Q: The target is a cupin type-2 domain-containing protein from Rhodobacterales.

Target sequence: MMIMQPGSKSSLRHWHETEDEFVMVTQGELVLVTDERETTVRPGDCATFAAGDTNGHHLINRSQTEARFLVVGTKVEKDVCTYSDVDLRVEINGENDRFTRKDGTDLK

Starting binder: VRLIGENVVKVTEVVVEVRRDPENPDRLIVELELTLVMKEDGSTITLYTDEEDMTREEYREYIRILREDFPNVEVEEVEVDQ

Predicted starting complex, target first:
């Protein structure tokens, strides 16, 4: 269960190479932000984010009340998460994360 | 990205599976099961969240939130052995 205070974001906007994600709003009102649009989502609204779809996503609470959503992802041992709005990606291998720029170079 | 807005007619089942964390017996490992009825065809799907490790106090708050968010469905708590 993700609990979102007014003005908060669920994450940096991103997409996954191998993890599929499903979200469902359970309370309040959120804004789903993708490459091309912002969509208001309400309790009972769902979204899916297929693995390899480069259209990055996150949720923003632009209301004045607490909002909540459930997230379900496929369990994968290895993944790459790419952030849409910053020059950042993360290579995920179990619980080991390696952050790089999008060209694969280390941040340092 | 596929938005499936307004496609869930209702949640018919909310089941919380809970067990003690074998590595930290004062903590609980929790998994949520939801059964949804879809608007388009009336079909049902069952979703399982990832397991979440929490304190007993966090678990009480989690159950309170579930009952608030699903007021028309009985939240069933199921203790799972091992």
């Amino acid at each position: 269960m993700m609990i979102m205070q007014p003005g908060s974001k669920s994450s940096l906007r991103h997409w996954h190479e191998t993890e599929d994600e499903f979200v469902m709003v359970t309370q309040g009102e959120l804004v789903l932000v993708t490459d091309e649009r912002e969509t208001t989502v309400r309790p009972g609204d769902c979204a899916t984010f297929a693995a390899g779809d480069t259209n990055g996503h996150h949720l923003i609470n632009r209301s004045q009340t607490e909002a909540r959503f459930l997230v379900v992802g496929t369990k994968v041992e290895k993944d790459v998460c790419t952030y849409s709005d910053v020059d950042l990606r993360v290579e995920i291998n179990g619980e080991n994360d390696r952050f790089t720029r999008k060209d694969g170079t280390d941040l340092k | 990205v596929r938005l499936i807005g307004e496609n869930v007619v209702k949640v018919t089942e909310v089941v919380v599976e809970v067990r003690r964390d074998p590595e930290n017996p004062d903590r609980l490992i929790v998994e949520l099961e939801l059964t949804l009825v879809m608007k388009e065809d009336g079909s049902t799907i069952t979703l399982y969240t990832d397991e979440e490790d929490m304190t007993r106090e966090e678990y009480r708050e989690y159950i309170r939130i579930l009952r608030e968010d699903f007021p028309n469905v009985e939240v069933e708590e199921v203790e799972v052995d091992q």

A: Every structure and binding effect here is computed, and none is measured.

Q: The first variant has L36F, L47F and I65Q. Binder strand residues Leu36 and Leu47 rest on target Met24 and Phe22 respectively, and helix residue Ile65 on target Arg68. Tell me if these edits compromise predicted binding.

A: Yes, predicted binding is badly compromised, and no reliable pose emerges. Two bulkier rings may crowd the target's strands, though glutamine could also contribute. The starting design remains the reference.

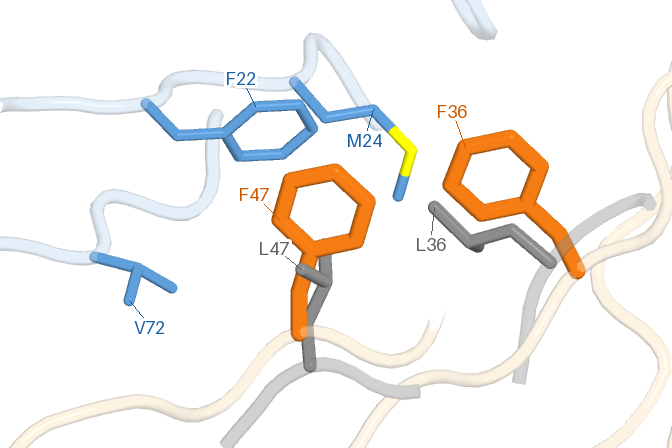
L47F and L36F near target Phe22, Met24 and Val72, with old side chains gray, new ones orange and target residues blue. Here and below, any dashes link polar atoms that lie close in one sampled model; the text counts only contacts that most of the models share.

Q: In the binder's loops, Arg2 pairs its backbone with target Thr48, and Phe70 lies against target Thr26. Weaker or stronger: the binder with R2Y and F70H?

A: Much weaker, by prediction, with no dependable placement. Polar histidine may replace phenylalanine poorly, but the edits can't be separated.

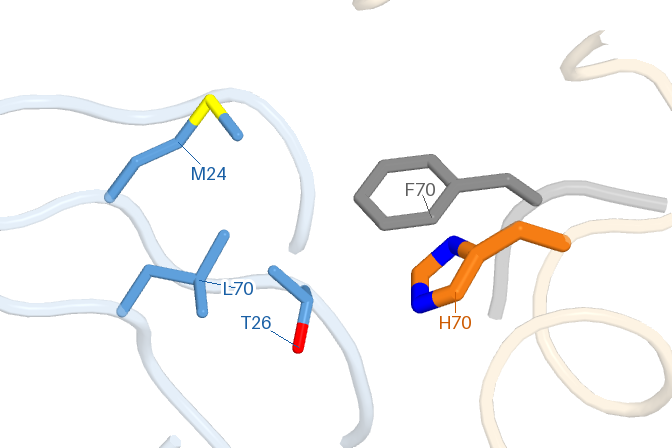
F70H beside target Met24, Thr26 and Leu70.

Q: Binder loop residue Leu3 touches target Thr39 and Ala47, while Asp81 has no lasting contact. Is the variant with L3F and D81N predicted to bind less well than the reference?

A: No, better binding is predicted, and this becomes the reference. Phe3 now meets target Val41 and Asp45, and Asn81 stays clear. The ring may cover that surface well, though neither edit is tested alone.

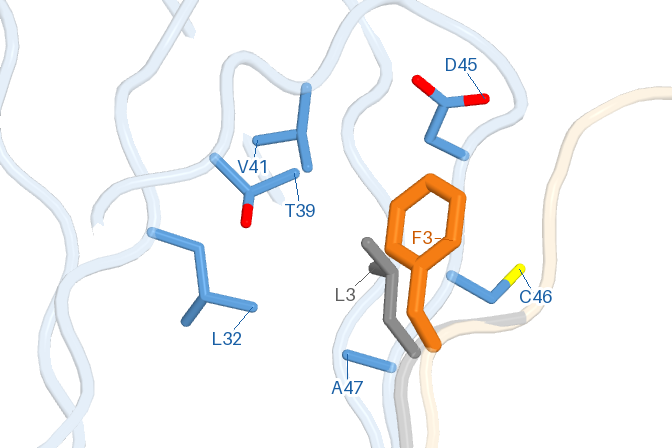
L3F among target Thr39, Val41, Asp45 and Ala47.

Q: The binder's terminal Val1 contacts target Thr34, Phe49 and Asn55, and its backbone hydrogen-bonds to target Asp53. The binder's own Asp53, on a strand, has no steady contact. Tell me if V1G with D53V compromises modelled binding.

A: Yes, in the model it does. Neither new residue holds the target, and binder Arg2 and Glu6 lose backbone hydrogen bonds. The terminal loop seems to loosen in this combination.

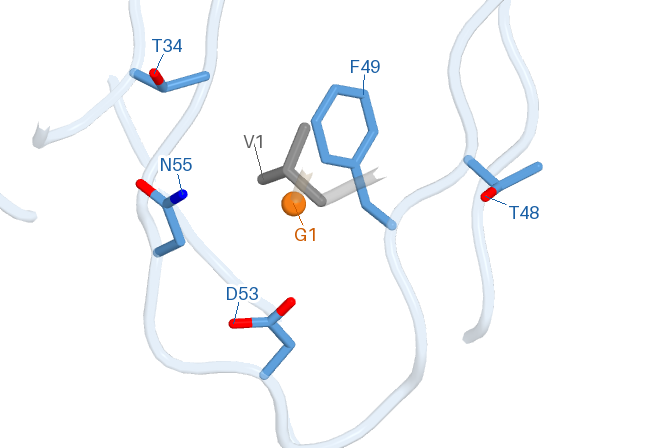
V1G near target Thr34, Phe49, Asp53 and Asn55.

Q: Binder loop residue Glu6 touches target Gly44 and hydrogen-bonds through backbone to Asp45, despite their like charges. Binder Ile65 lies on target Arg68. Weaker or stronger with E6K and I65P?

A: Predicted weaker. The binder sits differently, with Lys6 disengaged and Pro65 against target Thr26. Proline may distort the helix, outweighing any relief of charge repulsion.

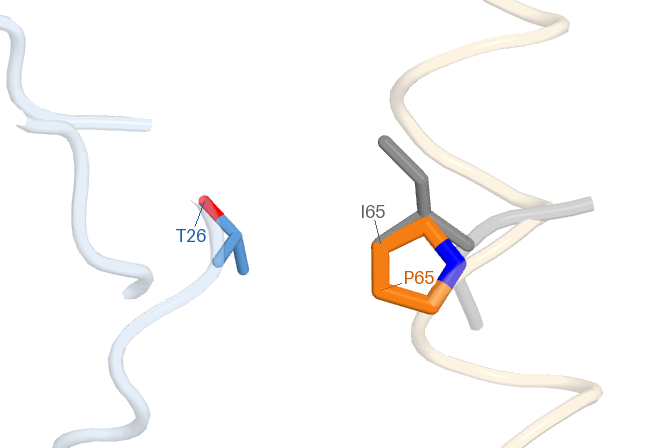
I65P beside target Thr26.

Q: Next come R2F, I65A and D69M. Binder Arg2 pairs with target Thr48 and Ile65 touches target Arg68. The helix's Asp69 hydrogen-bonds to target Thr26 and salt-bridges to Arg68. Is poorer binding expected?

A: Yes, it is predicted to be far poorer, and the pose is uncertain. Methionine cannot form that salt bridge and alanine offers little packing surface, so the helix plausibly loses its grip.

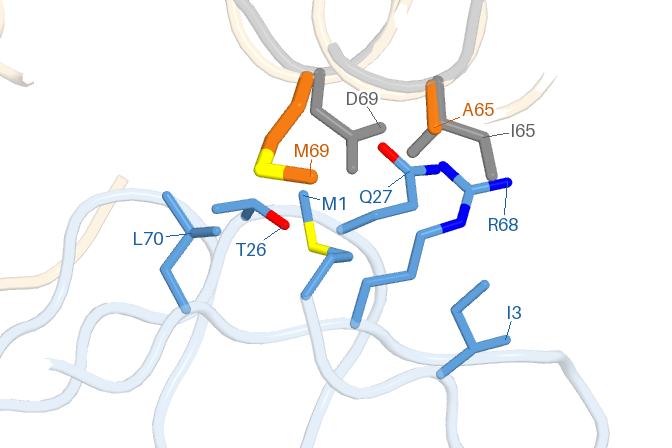
D69M and I65A near target Thr26, Arg68 and Leu70.

Q: Binder Leu36 sits on target Phe22 and Met24. Its strand residue Tyr48 grazes target Val72, and its helix residue Tyr62 grazes target Met1. Tell me if L36N, Y48W and Y62H compromise computed binding.

A: Yes, severely in the prediction, which settles on no convincing pose. Polar asparagine on a hydrophobic patch is one suspect.

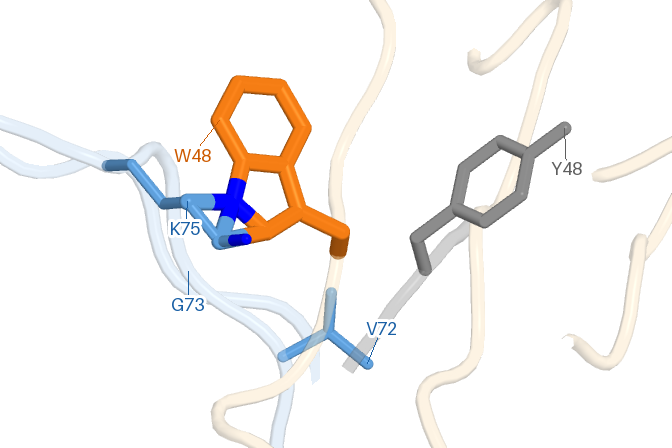
Y48W near target Val72, Gly73 and Lys75.

Q: Binder strand residue Leu34 contacts target Leu70, and loop residue Thr49 brushes target Val71 and Val72. Weaker or stronger with L34Y and T49F?

A: Far weaker as computed, without a trustworthy pose. There may be no room for aromatic rings against this target strand.

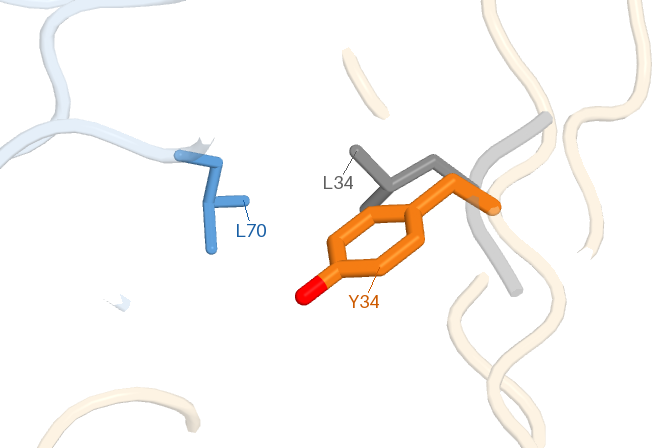
L34Y beside target Leu70.

Q: Binder Val14, on the first strand, has no steady contact, and Ile65 touches target Arg68. Would the variant with V14L and I65L be expected to bind less well?

A: No, better binding is expected, making this the reference. Leu65 keeps target Arg68 and adds Met1 and Ile3. Binder Leu66 also reaches target Met1, although Leu34 leaves target Leu70. Leucine suits helices and may fit this patch better, while Leu14, still off the target, could help indirectly.

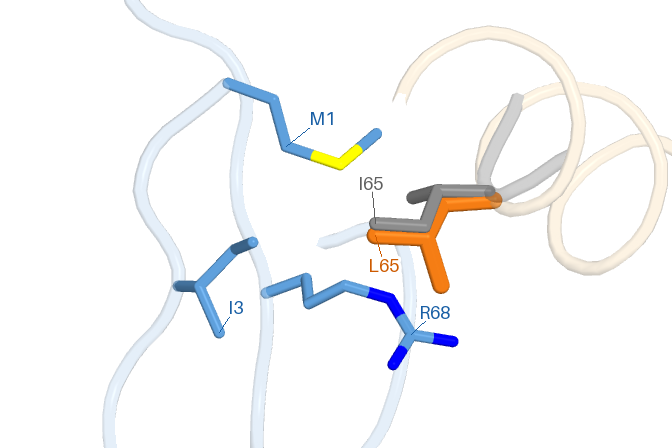
I65L with target Met1, Ile3 and Arg68.

Q: Binder Arg2 pairs with target Thr48, and Phe3 rests on target Val41 and Asp45. Tell me if R2D with F3H compromises predicted binding.

A: Yes, modelled binding drops. Both positions disengage, and binder Ile4 loses its backbone bond to target Cys46. Added negative charge and a more polar ring may suit this partly acidic surface poorly.

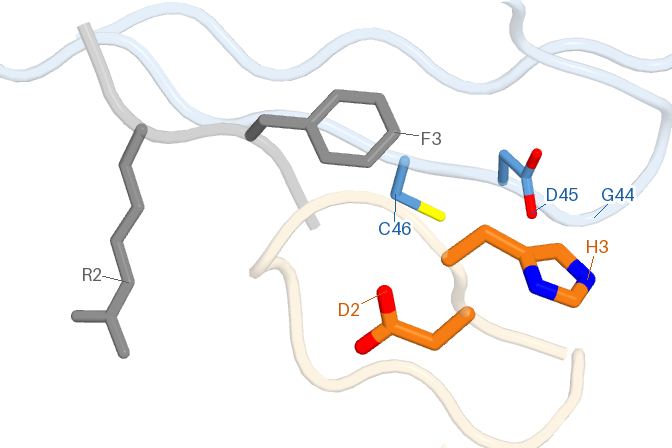
R2D and F3H near target Gly44, Asp45 and Cys46.

Q: Binder Phe3 lies on target Val41 and Asp45, and loop residue Gly5 skims target Gly44 and Asp45. Weaker or stronger with F3L and G5P?

A: Stronger by prediction, so this is the new reference. Leu3 returns to target Thr39, binder Leu34 regains target Leu70, and Pro5 makes only light contact. Proline may stiffen the loop usefully, and position 3 apparently accepts either hydrophobic residue.

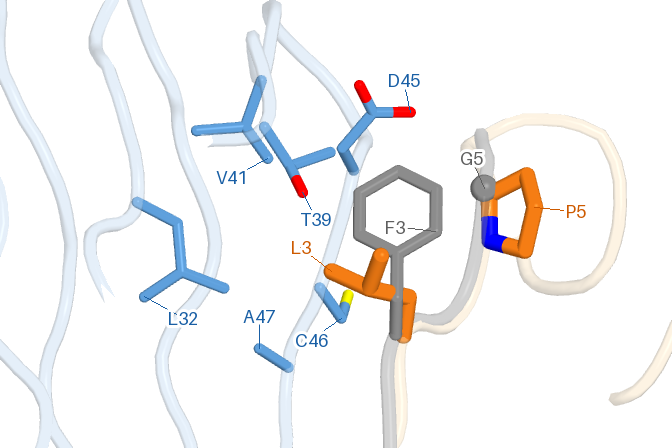
F3L and G5P near target Thr39, Val41 and Asp45.

Q: Binder Pro5 skims target Gly44 and Asp45, and the helix's Glu68 salt-bridges to target Arg68. Is weaker binding predicted with P5A and E68D?

A: Yes, it is predicted to be much weaker. Ala5 makes the same light contacts and Asp68 keeps the bridge, so contacts don't explain it. Lost loop rigidity or aspartate's poorer fit in helices might.

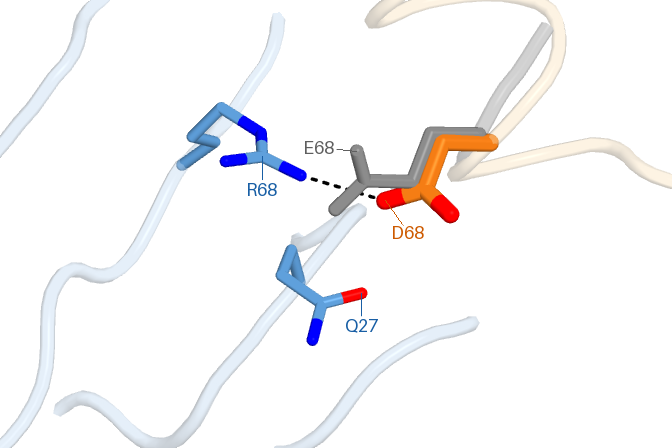
E68D near target Gln27 and Arg68.

Q: Now V1G, D26S and T49S, all in binder loops. Val1 holds target Thr34, Phe49, Asp53 and Asn55, Asp26 has no steady contact, and Thr49 brushes target Val71 and Val72. Tell me if they compromise modelled binding.

A: They don't; predicted binding strengthens, and this becomes the reference. Gly1 lets go, Ser26 stays clear and Ser49 still brushes the valines. The pose shifts: binder Arg2 and Ile4 lose their backbone pairing, while Leu3 hydrogen-bonds to target Thr48 and Pro5 meets target Ala47. V1G fared worse earlier with D53V, so its effect may depend on context, perhaps Pro5.

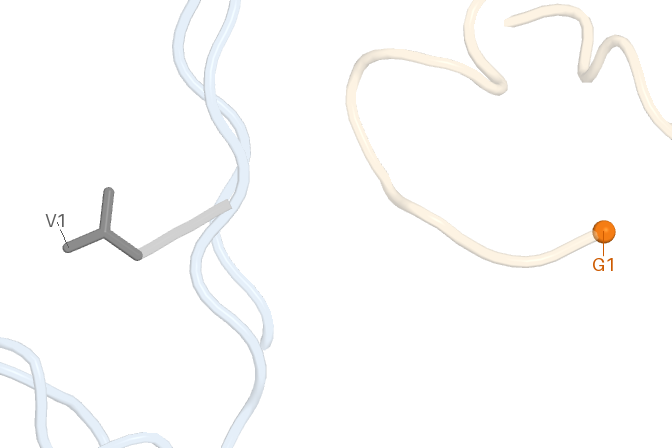
V1G, with no target residue near enough to draw.

Q: Binder Leu47 contacts target Phe22, Val72, Gly73 and Thr74, and Ser49 grazes target Val71 and Val72. Weaker or stronger with L47H and S49L?

A: Far weaker in the model, with no credible pose. Histidine may disrupt the hydrophobic packing, or leucine may overfill position 49.

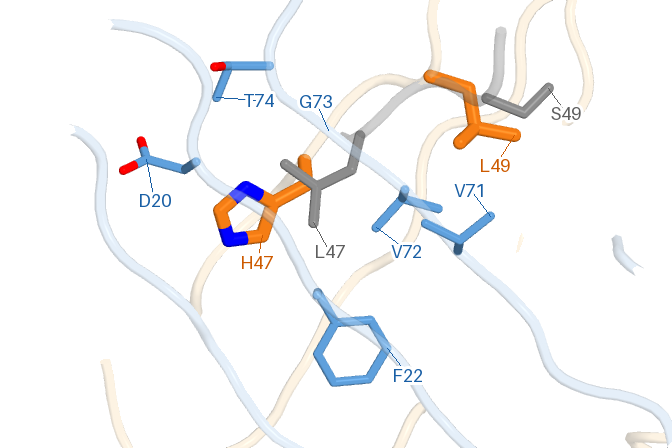
L47H and S49L near target Phe22, Val71 and Val72.

Q: Binder Glu6 now has no lasting contact, and Leu36 rests on target Phe22. Is the variant with E6P and L36F expected to bind less well?

A: Yes, far less well by prediction. Phe36 still meets target Phe22, Pro6 touches target Gly44, and the terminal loop reverts to its earlier backbone pairing. The larger ring may nudge the binder out of place.

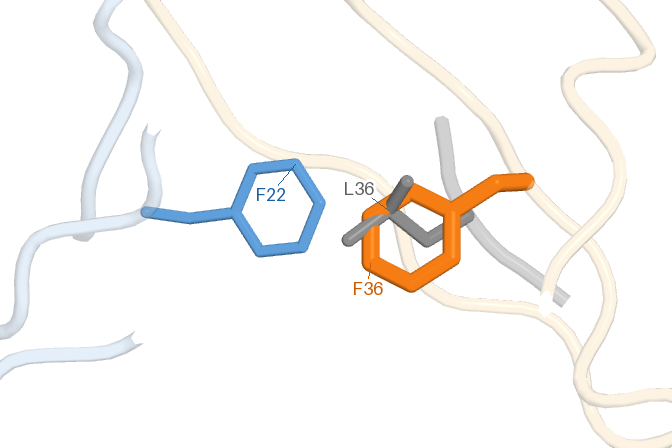
L36F beside target Phe22.

Q: Binder loop residue Asn7 has no steady contact, and Leu36 lies on target Phe22. Tell me if N7E with L36F compromises computed binding.

A: Yes, predicted binding falls sharply. Glu7 stays clear, Phe36 touches target Phe22, and the loop reverts again. The recurring pattern points to L36F, though it is never tested alone.

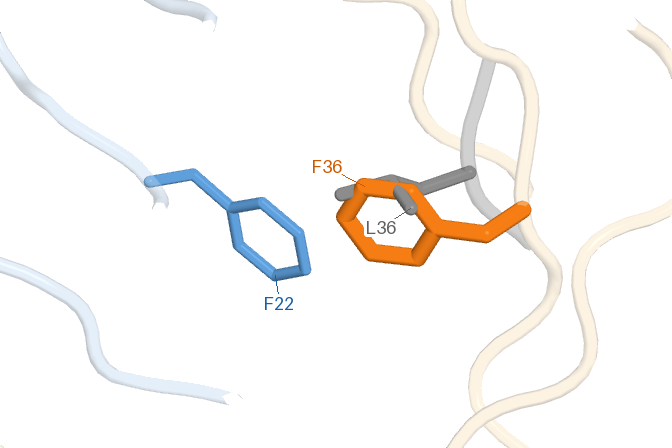
L36F next to target Phe22.

Q: Binder Leu36 contacts target Phe22, Ser49 brushes target Val71 and Val72, and the helix's Leu66 grazes target Met1 and Leu70. Weaker or stronger with L36H, S49K and L66H?

A: Much weaker as computed, with no reliable pose. All three put polar or charged groups beside hydrophobic residues, a likely mismatch.

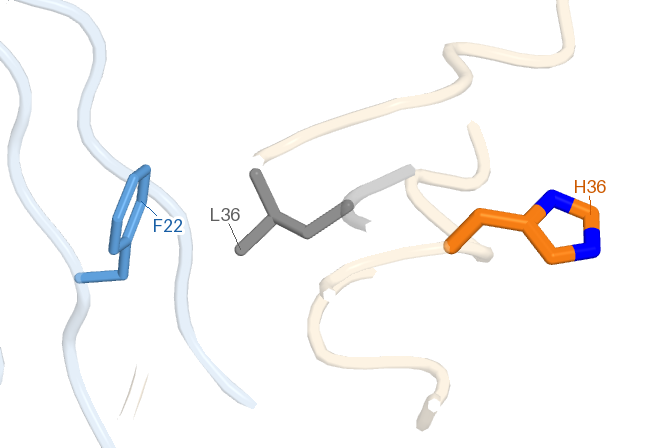
L36H beside target Phe22.

Q: Which design comes out best?

A: The reference carrying V1G, G5P, V14L, D26S, T49S, I65L and D81N, with position 3 back to leucine. It is predicted to bind far better than the start, with a confidently modelled interface.

Final binder: GRLIPENVVKVTELVVEVRRDPENPSRLIVELELTLVMKEDGSTITLYSDEEDMTREEYREYIRLLREDFPNVEVEEVEVNQ

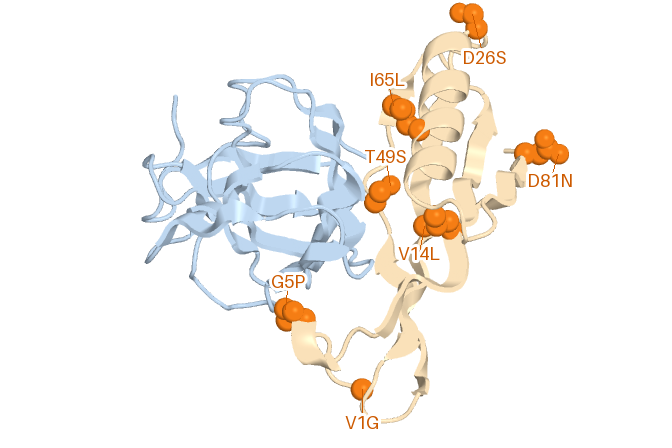
The final complex, target pale blue and binder pale orange, with side chains that differ from the start as orange spheres.

Q: What does this target want from a binder?

A: The predictions favor leucines at binder positions 32, 34, 36 and 47 over the hydrophobic strand surface of target Phe22, Leu70 and Val72, with binder Phe70 covering target Met24, Thr26 and Leu70. On the helix, they favor Leu65 against target Met1 and Ile3, and acidic Glu68 and Asp69 facing target Arg68. Binder Leu3 and Pro5 hold the target's strand at Ala47 and Thr48, while binder Tyr48 pairs its backbone with target Gly73 and Glu31 salt-bridges to target Lys75.

Since the edits come in groups, individual preferences are inferred. The predictions argue against aromatic or polar replacements at binder positions 34, 36 and 47, large side chains at 49, proline in the helix, and giving up the acid at 69.